User: The target is an HMA domain-containing protein from Coriobacteriales, and the binder is an antibody Fv.

Target: MKYIIKTEGLMCGHCDASVETELLKVAGVTDADADHETQTVEVETSEAVDTNLLAQAVHAAGEKFHALSVTEA

Starting design: VH: QVQLVQSGAEVKKPGSSVKVSCKASGYTFSEHVIHWVRQAPGQGLEWMGEIAVRFGITDYNQRFKGRVTITADESTSTAYMELSSLRSEDTAVYYCARIRRERHLALAIWGQGTLVTVSS VL: DIVMTQTPLSLSVTPGQPASISCRSSQSLVDSEDNTYLHWYLQKPGQSPQLLIYEGSNRESGVPDRFSGSGSGTDFTLKISRVEAEDVGVYYCMQTFQSPLTFGQGTKLEIK

How does this design sit on the target?

Expert: VH F55 and I57 lie against the target helix carrying A55, with F55 also reaching the strand at A67, S69 and V70. VH V33, E50 and A52 gather around target H66, while CDR-H3 covers target E8, G9 and Q39. On the VL side, CDR-L1 meets target M11 to G13, and CDR-L3 hydrogen-bonds to the target's E63 and K64 loop. Numbering runs sequentially along each chain. Every structure and outcome here is a computed prediction, not a laboratory measurement.

User: Before I order VL E33D, Y37F and T96S together, do they hurt binding?

Expert: Yes, predicted binding suffers. The shorter VL D33 still touches target C12 but loses the hydrogen bond to the G13 backbone. VL F37, lacking the hydroxyl, keeps target M11 and lets go of K64, which VH L105 also leaves. VL 96 only grazes K64 either way. No single mutation can be blamed, and the start remains the reference, the best design so far.

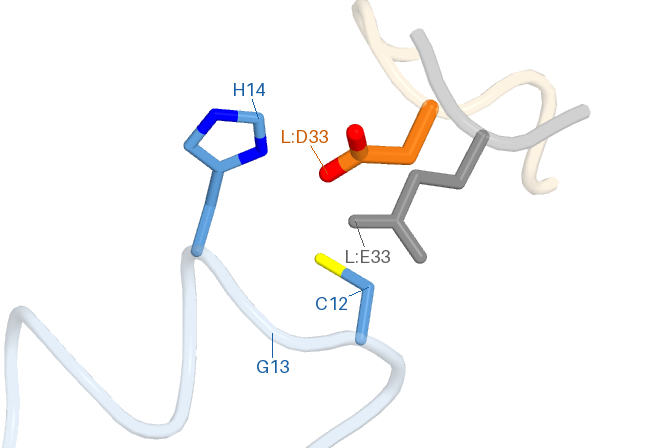
VL E33D beside target C12, G13 and H14, with the old side chain gray, the new one orange and the target blue. The close-ups each come from a single predicted structure, whose polar contacts are dashed; a bond that most other predictions lack is treated as absent in the text.

User: Characterise the binding outcome of VH I99R with L105Q.

Expert: Impaired binding is predicted. VH R99 keeps the contact with target E8 and adds a salt bridge, while VH Q105 trades leucine's packing on target G9 and K64 for M11. The lost nonpolar cover may outweigh the charge pair, or arginine may fit poorly. Neither is kept.

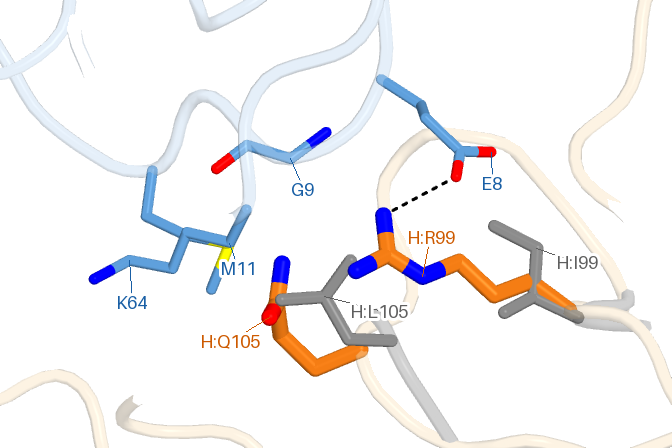
VH L105Q and I99R with target E8, G9, M11 and K64.

User: How would binding shift with VH A52Q plus VL Y37F and S99D?

Expert: It is expected to weaken. VH Q52 adds a hydrogen bond to the target A67 backbone. VL D99 pairs with target K64 but sits near the like-charged E63, and VL F37 loses K64. VH V33 and E102 also lose their respective links to target E8 and G9, suggesting the new bonds disturb the wider fit. The reference stands.

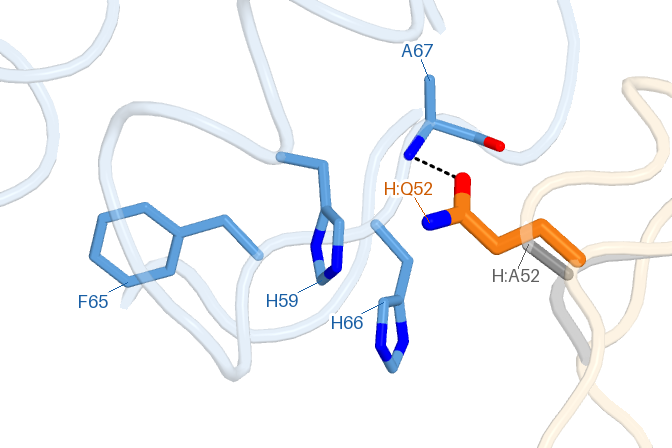
VH A52Q among target H59, F65, H66 and A67.

User: Is VL S99N a favourable change?

Expert: Yes, it is predicted to be favourable. Serine's backbone bond to target E63 gives way to packing on E63 and a hydrogen bond to K64, although VL Y37 slips off K64. A neutral amide plausibly suits these adjacent, opposite charges. This becomes the reference.

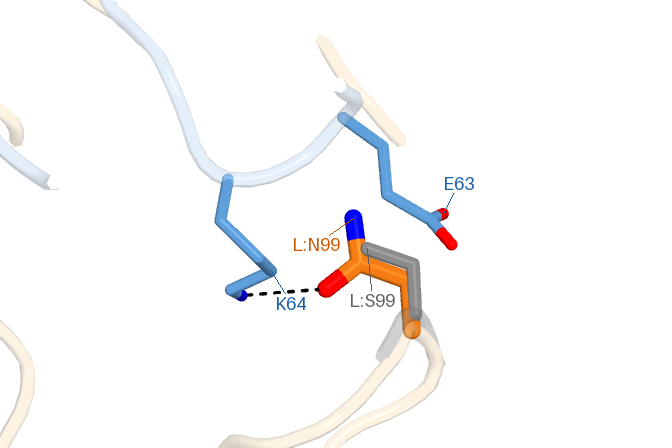
VL S99N beside target E63 and K64.

User: Does VH E102P with VL L101D strengthen binding?

Expert: Yes, modelled binding strengthens. VH E102 has no stable contact in the current reference, whereas proline rests on target E8 and Q39 and restores the backbone bond to G9, perhaps by stiffening the loop. VL D101 turns leucine's glancing touch on target K64 into a salt bridge. This round cannot divide the credit, and both carry forward.

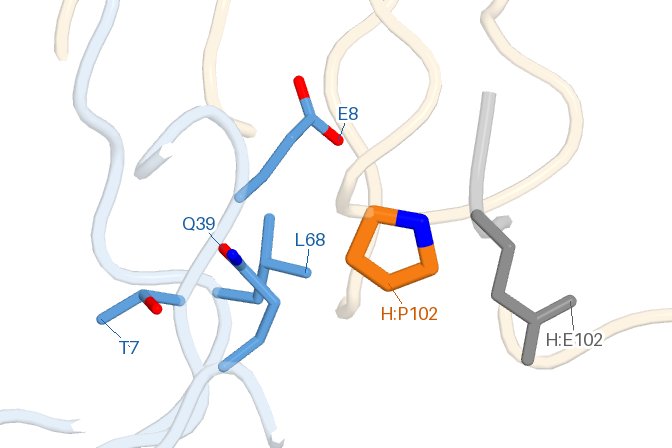
VH E102P near target T7, E8, Q39 and L68, with the old binder laid onto the new pose.

User: Before VL T36I goes on the order sheet, does it hurt binding?

Expert: No, the prediction is essentially neutral. Neither threonine nor the more hydrophobic isoleucine holds a contact with the target, and the reference is unchanged.

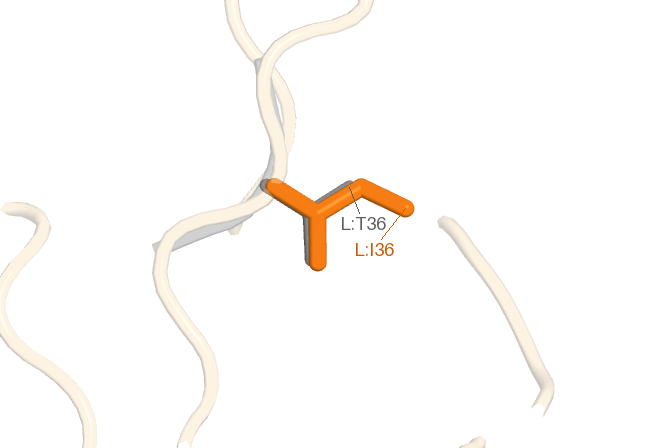
VL T36I, with no target residue near enough to draw.

User: Characterise the outcome of VH I99V and R101S with VL T36I.

Expert: Improved binding is predicted. The smaller VH V99 eases away from target E8, and VH L105 regains its packing on target G9. VH 101 and VL 36 engage the target neither before nor after. CDR-H3 may settle better with smaller side chains, but the contacts explain little. All three join the reference.

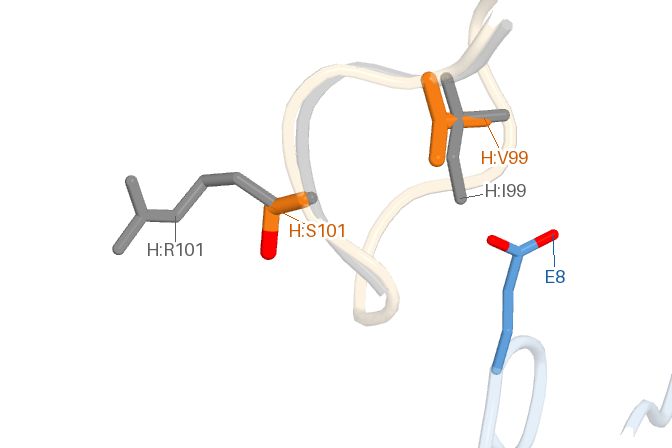
VH I99V and R101S with target E8.

User: How would binding shift with VH R54A plus VL N35Y and Y37A?

Expert: It is not expected to shift. VL Y35 still lies against target M11 but loses the bond to its backbone, and VL A37 gives up M11 altogether. VH 54 stays marginal near target L68. New contacts may compensate: VH L105 reaches target M11, VH D59 bonds to target H66, and VL E33 to target H14. The reference stays.

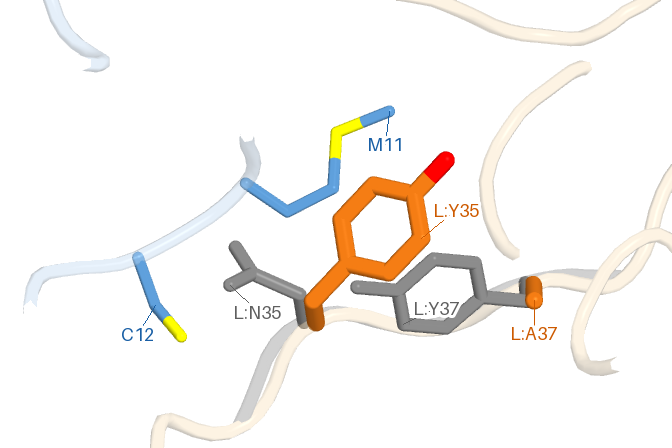
VL N35Y and Y37A beside target M11 and C12.

User: Could you say whether VH E50Q is favourable?

Expert: It is neutral in the prediction and is not adopted. Glutamine keeps the hydrogen bond to target H66 with less packing, so the charge seems dispensable. The reference's bond from the VL T96 backbone to target K64 also disappears without evident cost.

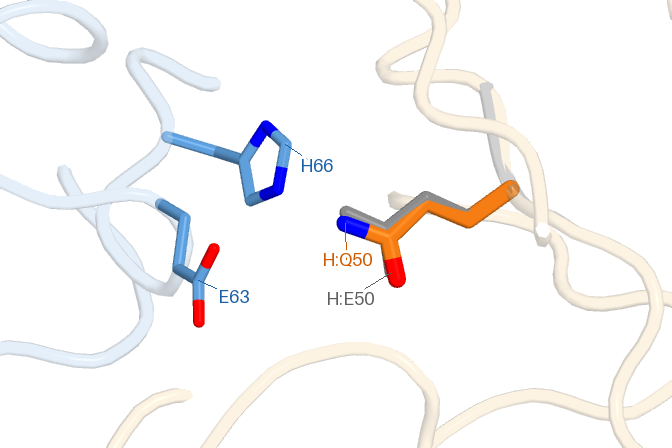
VH E50Q near target E63 and H66.

User: Do VH E31N and P102E with VL D101Y strengthen binding?

Expert: No, predicted binding gets far weaker. Target K64 loses its salt bridge to VL 101 and its hydrogen bonds to VL T96 and N99. VH N31 gives up a salt bridge to target K6 and packing on S69, and VL S32 loses a bond to target H14. VH E102 keeps target E8 and G9 but swaps Q39 for L68. The collapse around K64 is a plausible cause, though not isolated. All are discarded.

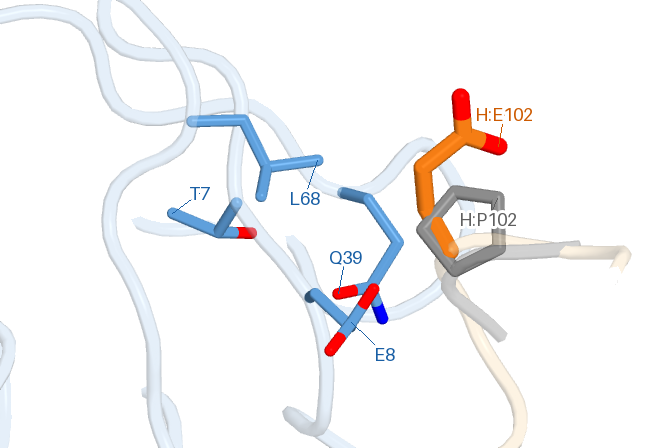
VH P102E with target T7, E8, Q39 and L68.

User: Before I order VH E31D with E50D, does the pair hurt binding?

Expert: No, it is computed to be about neutral. Both shorter acids withdraw, VH D31 from target K6 and S69, and VH D50 from target H66. Neighbours appear to fill in: VH R54 reaches target S69 and the L68 backbone, and VH D59 bonds to H66. The reference keeps both glutamates.

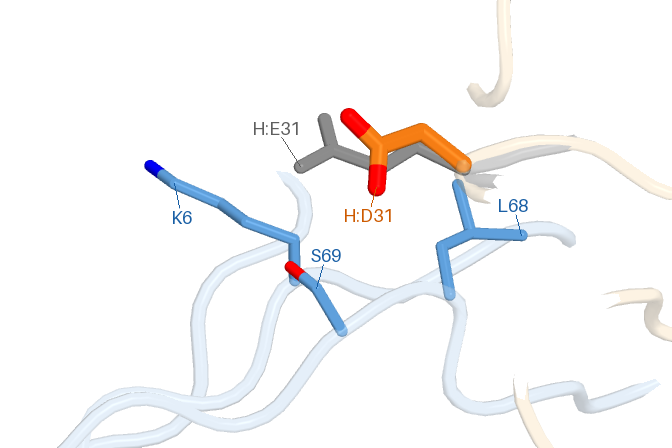
VH E31D near target K6, L68 and S69.

User: Characterise the outcome of VL Q98D.

Expert: Predicted binding is unchanged. Glutamine only skims target E63 and K64, and aspartate skims K64 without forming a salt bridge, so a nearby charge alone seems insufficient. VH P102 picks up target L68, but the reference stays.

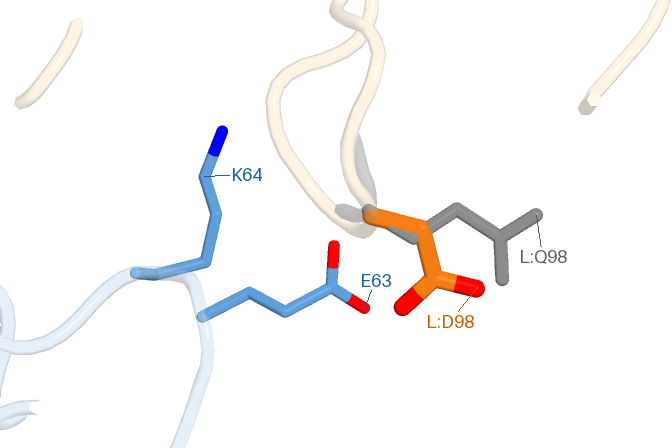
VL Q98D beside target E63 and K64.

User: How would binding shift with VH R103K and VL E33Q?

Expert: It is expected to hold steady. VH K103 keeps target Q39 and adds a hydrogen bond to the E37 backbone. VL Q33 keeps target C12 but loses the G13 bond, and VL S32 releases target H14. These changes may cancel or simply matter little. Neither mutation is retained.

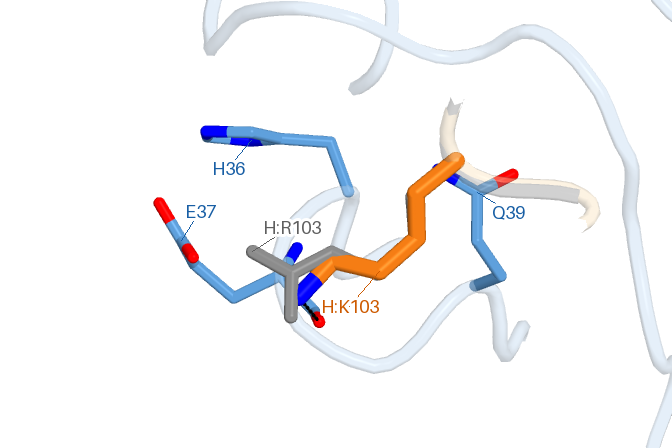
VH R103K with target H36, E37 and Q39.

User: Is combining VH E31N and R100L with VL E33D favourable?

Expert: It is modelled as neither favourable nor harmful. VH N31 loses the salt bridge to target K6, VL D33 loses the bond to target G13, and VH 100 stays out of contact. VH R54 and P102 gain contacts around target L68, possibly compensating. VL E33D is thus tolerated here, despite belonging to the first round's weaker set. The reference holds.

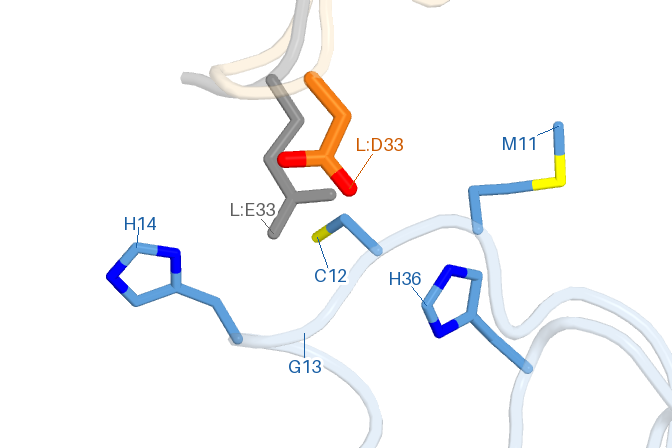
VL E33D near target M11, C12, G13, H14 and H36.

User: Does VH F55K strengthen binding?

Expert: No, predicted binding gets weaker. Phenylalanine spans the target helix at T51, N52 and A55 and the strand at A67, S69 and V70. Lysine hydrogen-bonds to T51 and N52 but abandons the strand. VH E31 also comes off target S69, and VL T96 off target K64. A flexible, charged chain apparently cannot replace the ring's broad packing, so VH F55 stays.

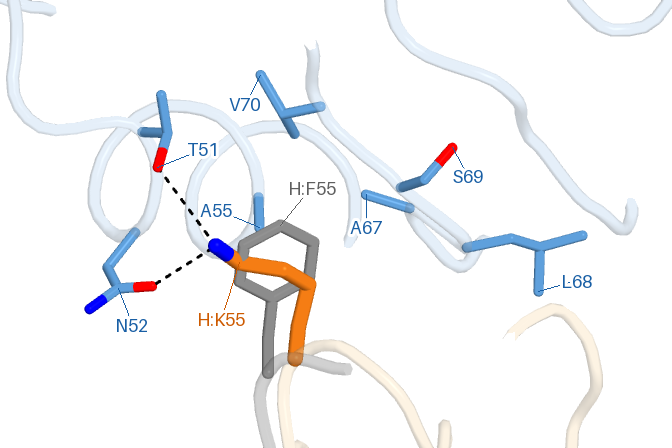
VH F55K among target T51, N52, A55, A67, S69 and V70.

User: Before I order VH E31D with VL N99D, do they hurt binding?

Expert: No, they are essentially neutral in the prediction. VL D99 turns the hydrogen bond with target K64 into a salt bridge, but repulsion from target E63 may offset it. VH D31 loses target K6, while VH R54 engages target L68 and S69, and VH R103 meets target E37. Neither carries forward.

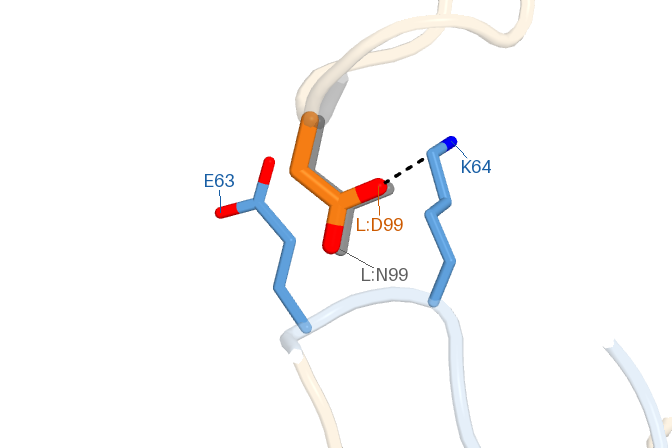
VL N99D beside target E63 and K64.

User: Characterise the outcome of VH E50Q, R54I and F55K.

Expert: Severely impaired binding is predicted. VH K55 again leaves the target strand, VH Q50 keeps only its hydrogen bond to target H66, and VH I54 leans on target L68. VH E31 loses target K6 and S69, and VL S32 loses target H14. The drop exceeds that of F55K alone, perhaps because isoleucine cannot supply the hydrogen bond that VH R54 often makes when VH 31 disengages. The reference is unchanged.

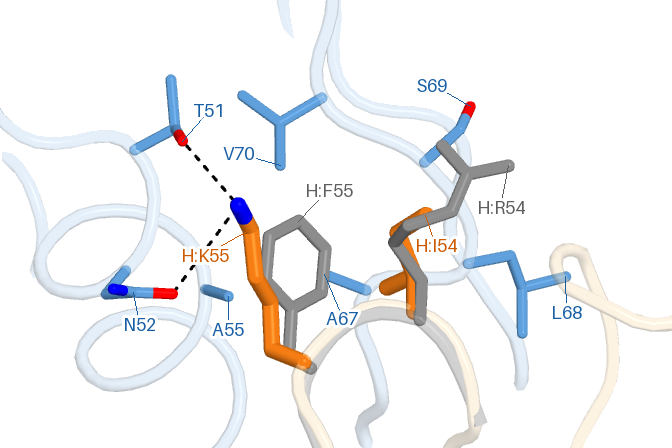
VH F55K and R54I with target T51, N52, A55 and A67 to V70.

User: How would binding shift with VH E31N alone?

Expert: No real shift is predicted. The salt bridge to target K6 and packing on S69 go, while VH R54 takes up S69 and bonds to the target L68 backbone. This suggests E31N alone does not explain the large loss when it accompanies VH P102E and VL D101Y. It is not adopted.

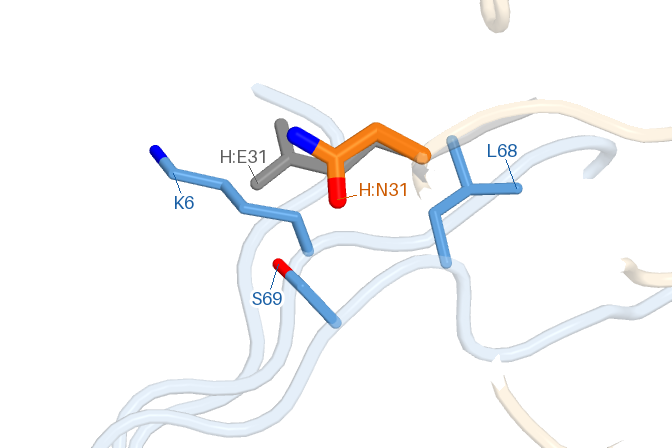
VH E31N near target K6, L68 and S69.

User: Which design is best overall?

Expert: The last reference, carrying VH I99V, R101S and E102P with VL T36I, S99N and L101D. It is predicted to bind far better than the start, and its interface is modelled with confidence.

Final design: VH: QVQLVQSGAEVKKPGSSVKVSCKASGYTFSEHVIHWVRQAPGQGLEWMGEIAVRFGITDYNQRFKGRVTITADESTSTAYMELSSLRSEDTAVYYCARVRSPRHLALAIWGQGTLVTVSS VL: DIVMTQTPLSLSVTPGQPASISCRSSQSLVDSEDNIYLHWYLQKPGQSPQLLIYEGSNRESGVPDRFSGSGSGTDFTLKISRVEAEDVGVYYCMQTFQNPDTFGQGTKLEIK

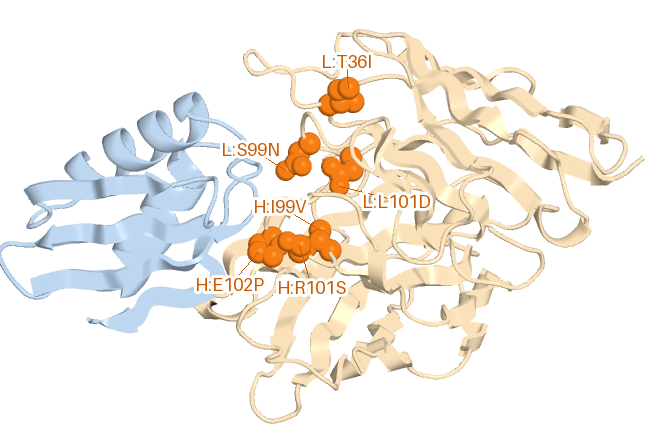
The final complex, with the target pale blue, the binder pale orange and side chains that differ from the start as orange spheres.

User: What does this target want from a binder?

Expert: The predictions favour a broad hydrophobic ring at VH 55, bridging the target's helix and strand, and polar partners for target K64: a neutral amide at VL 99 and an acid at VL 101. Over target E8, G9 and Q39, they favour proline at VH 102 and leucine at VH 105, supported by compact residues at VH 99 and 101. Of these preferences, only VH F55 and VL N99 rest on single mutations; the others come from combinations.

There is latitude for similar polar residues at VH 31, 50 and 103 and at VL 98, and the final design tolerates several CDR-L1 changes. The predictions argue against lysine at VH 55, pairing arginine at VH 99 with glutamine at VH 105, and combinations that strip target K64 of its partners. An added hydrogen bond or salt bridge seems a poor trade when it costs established packing.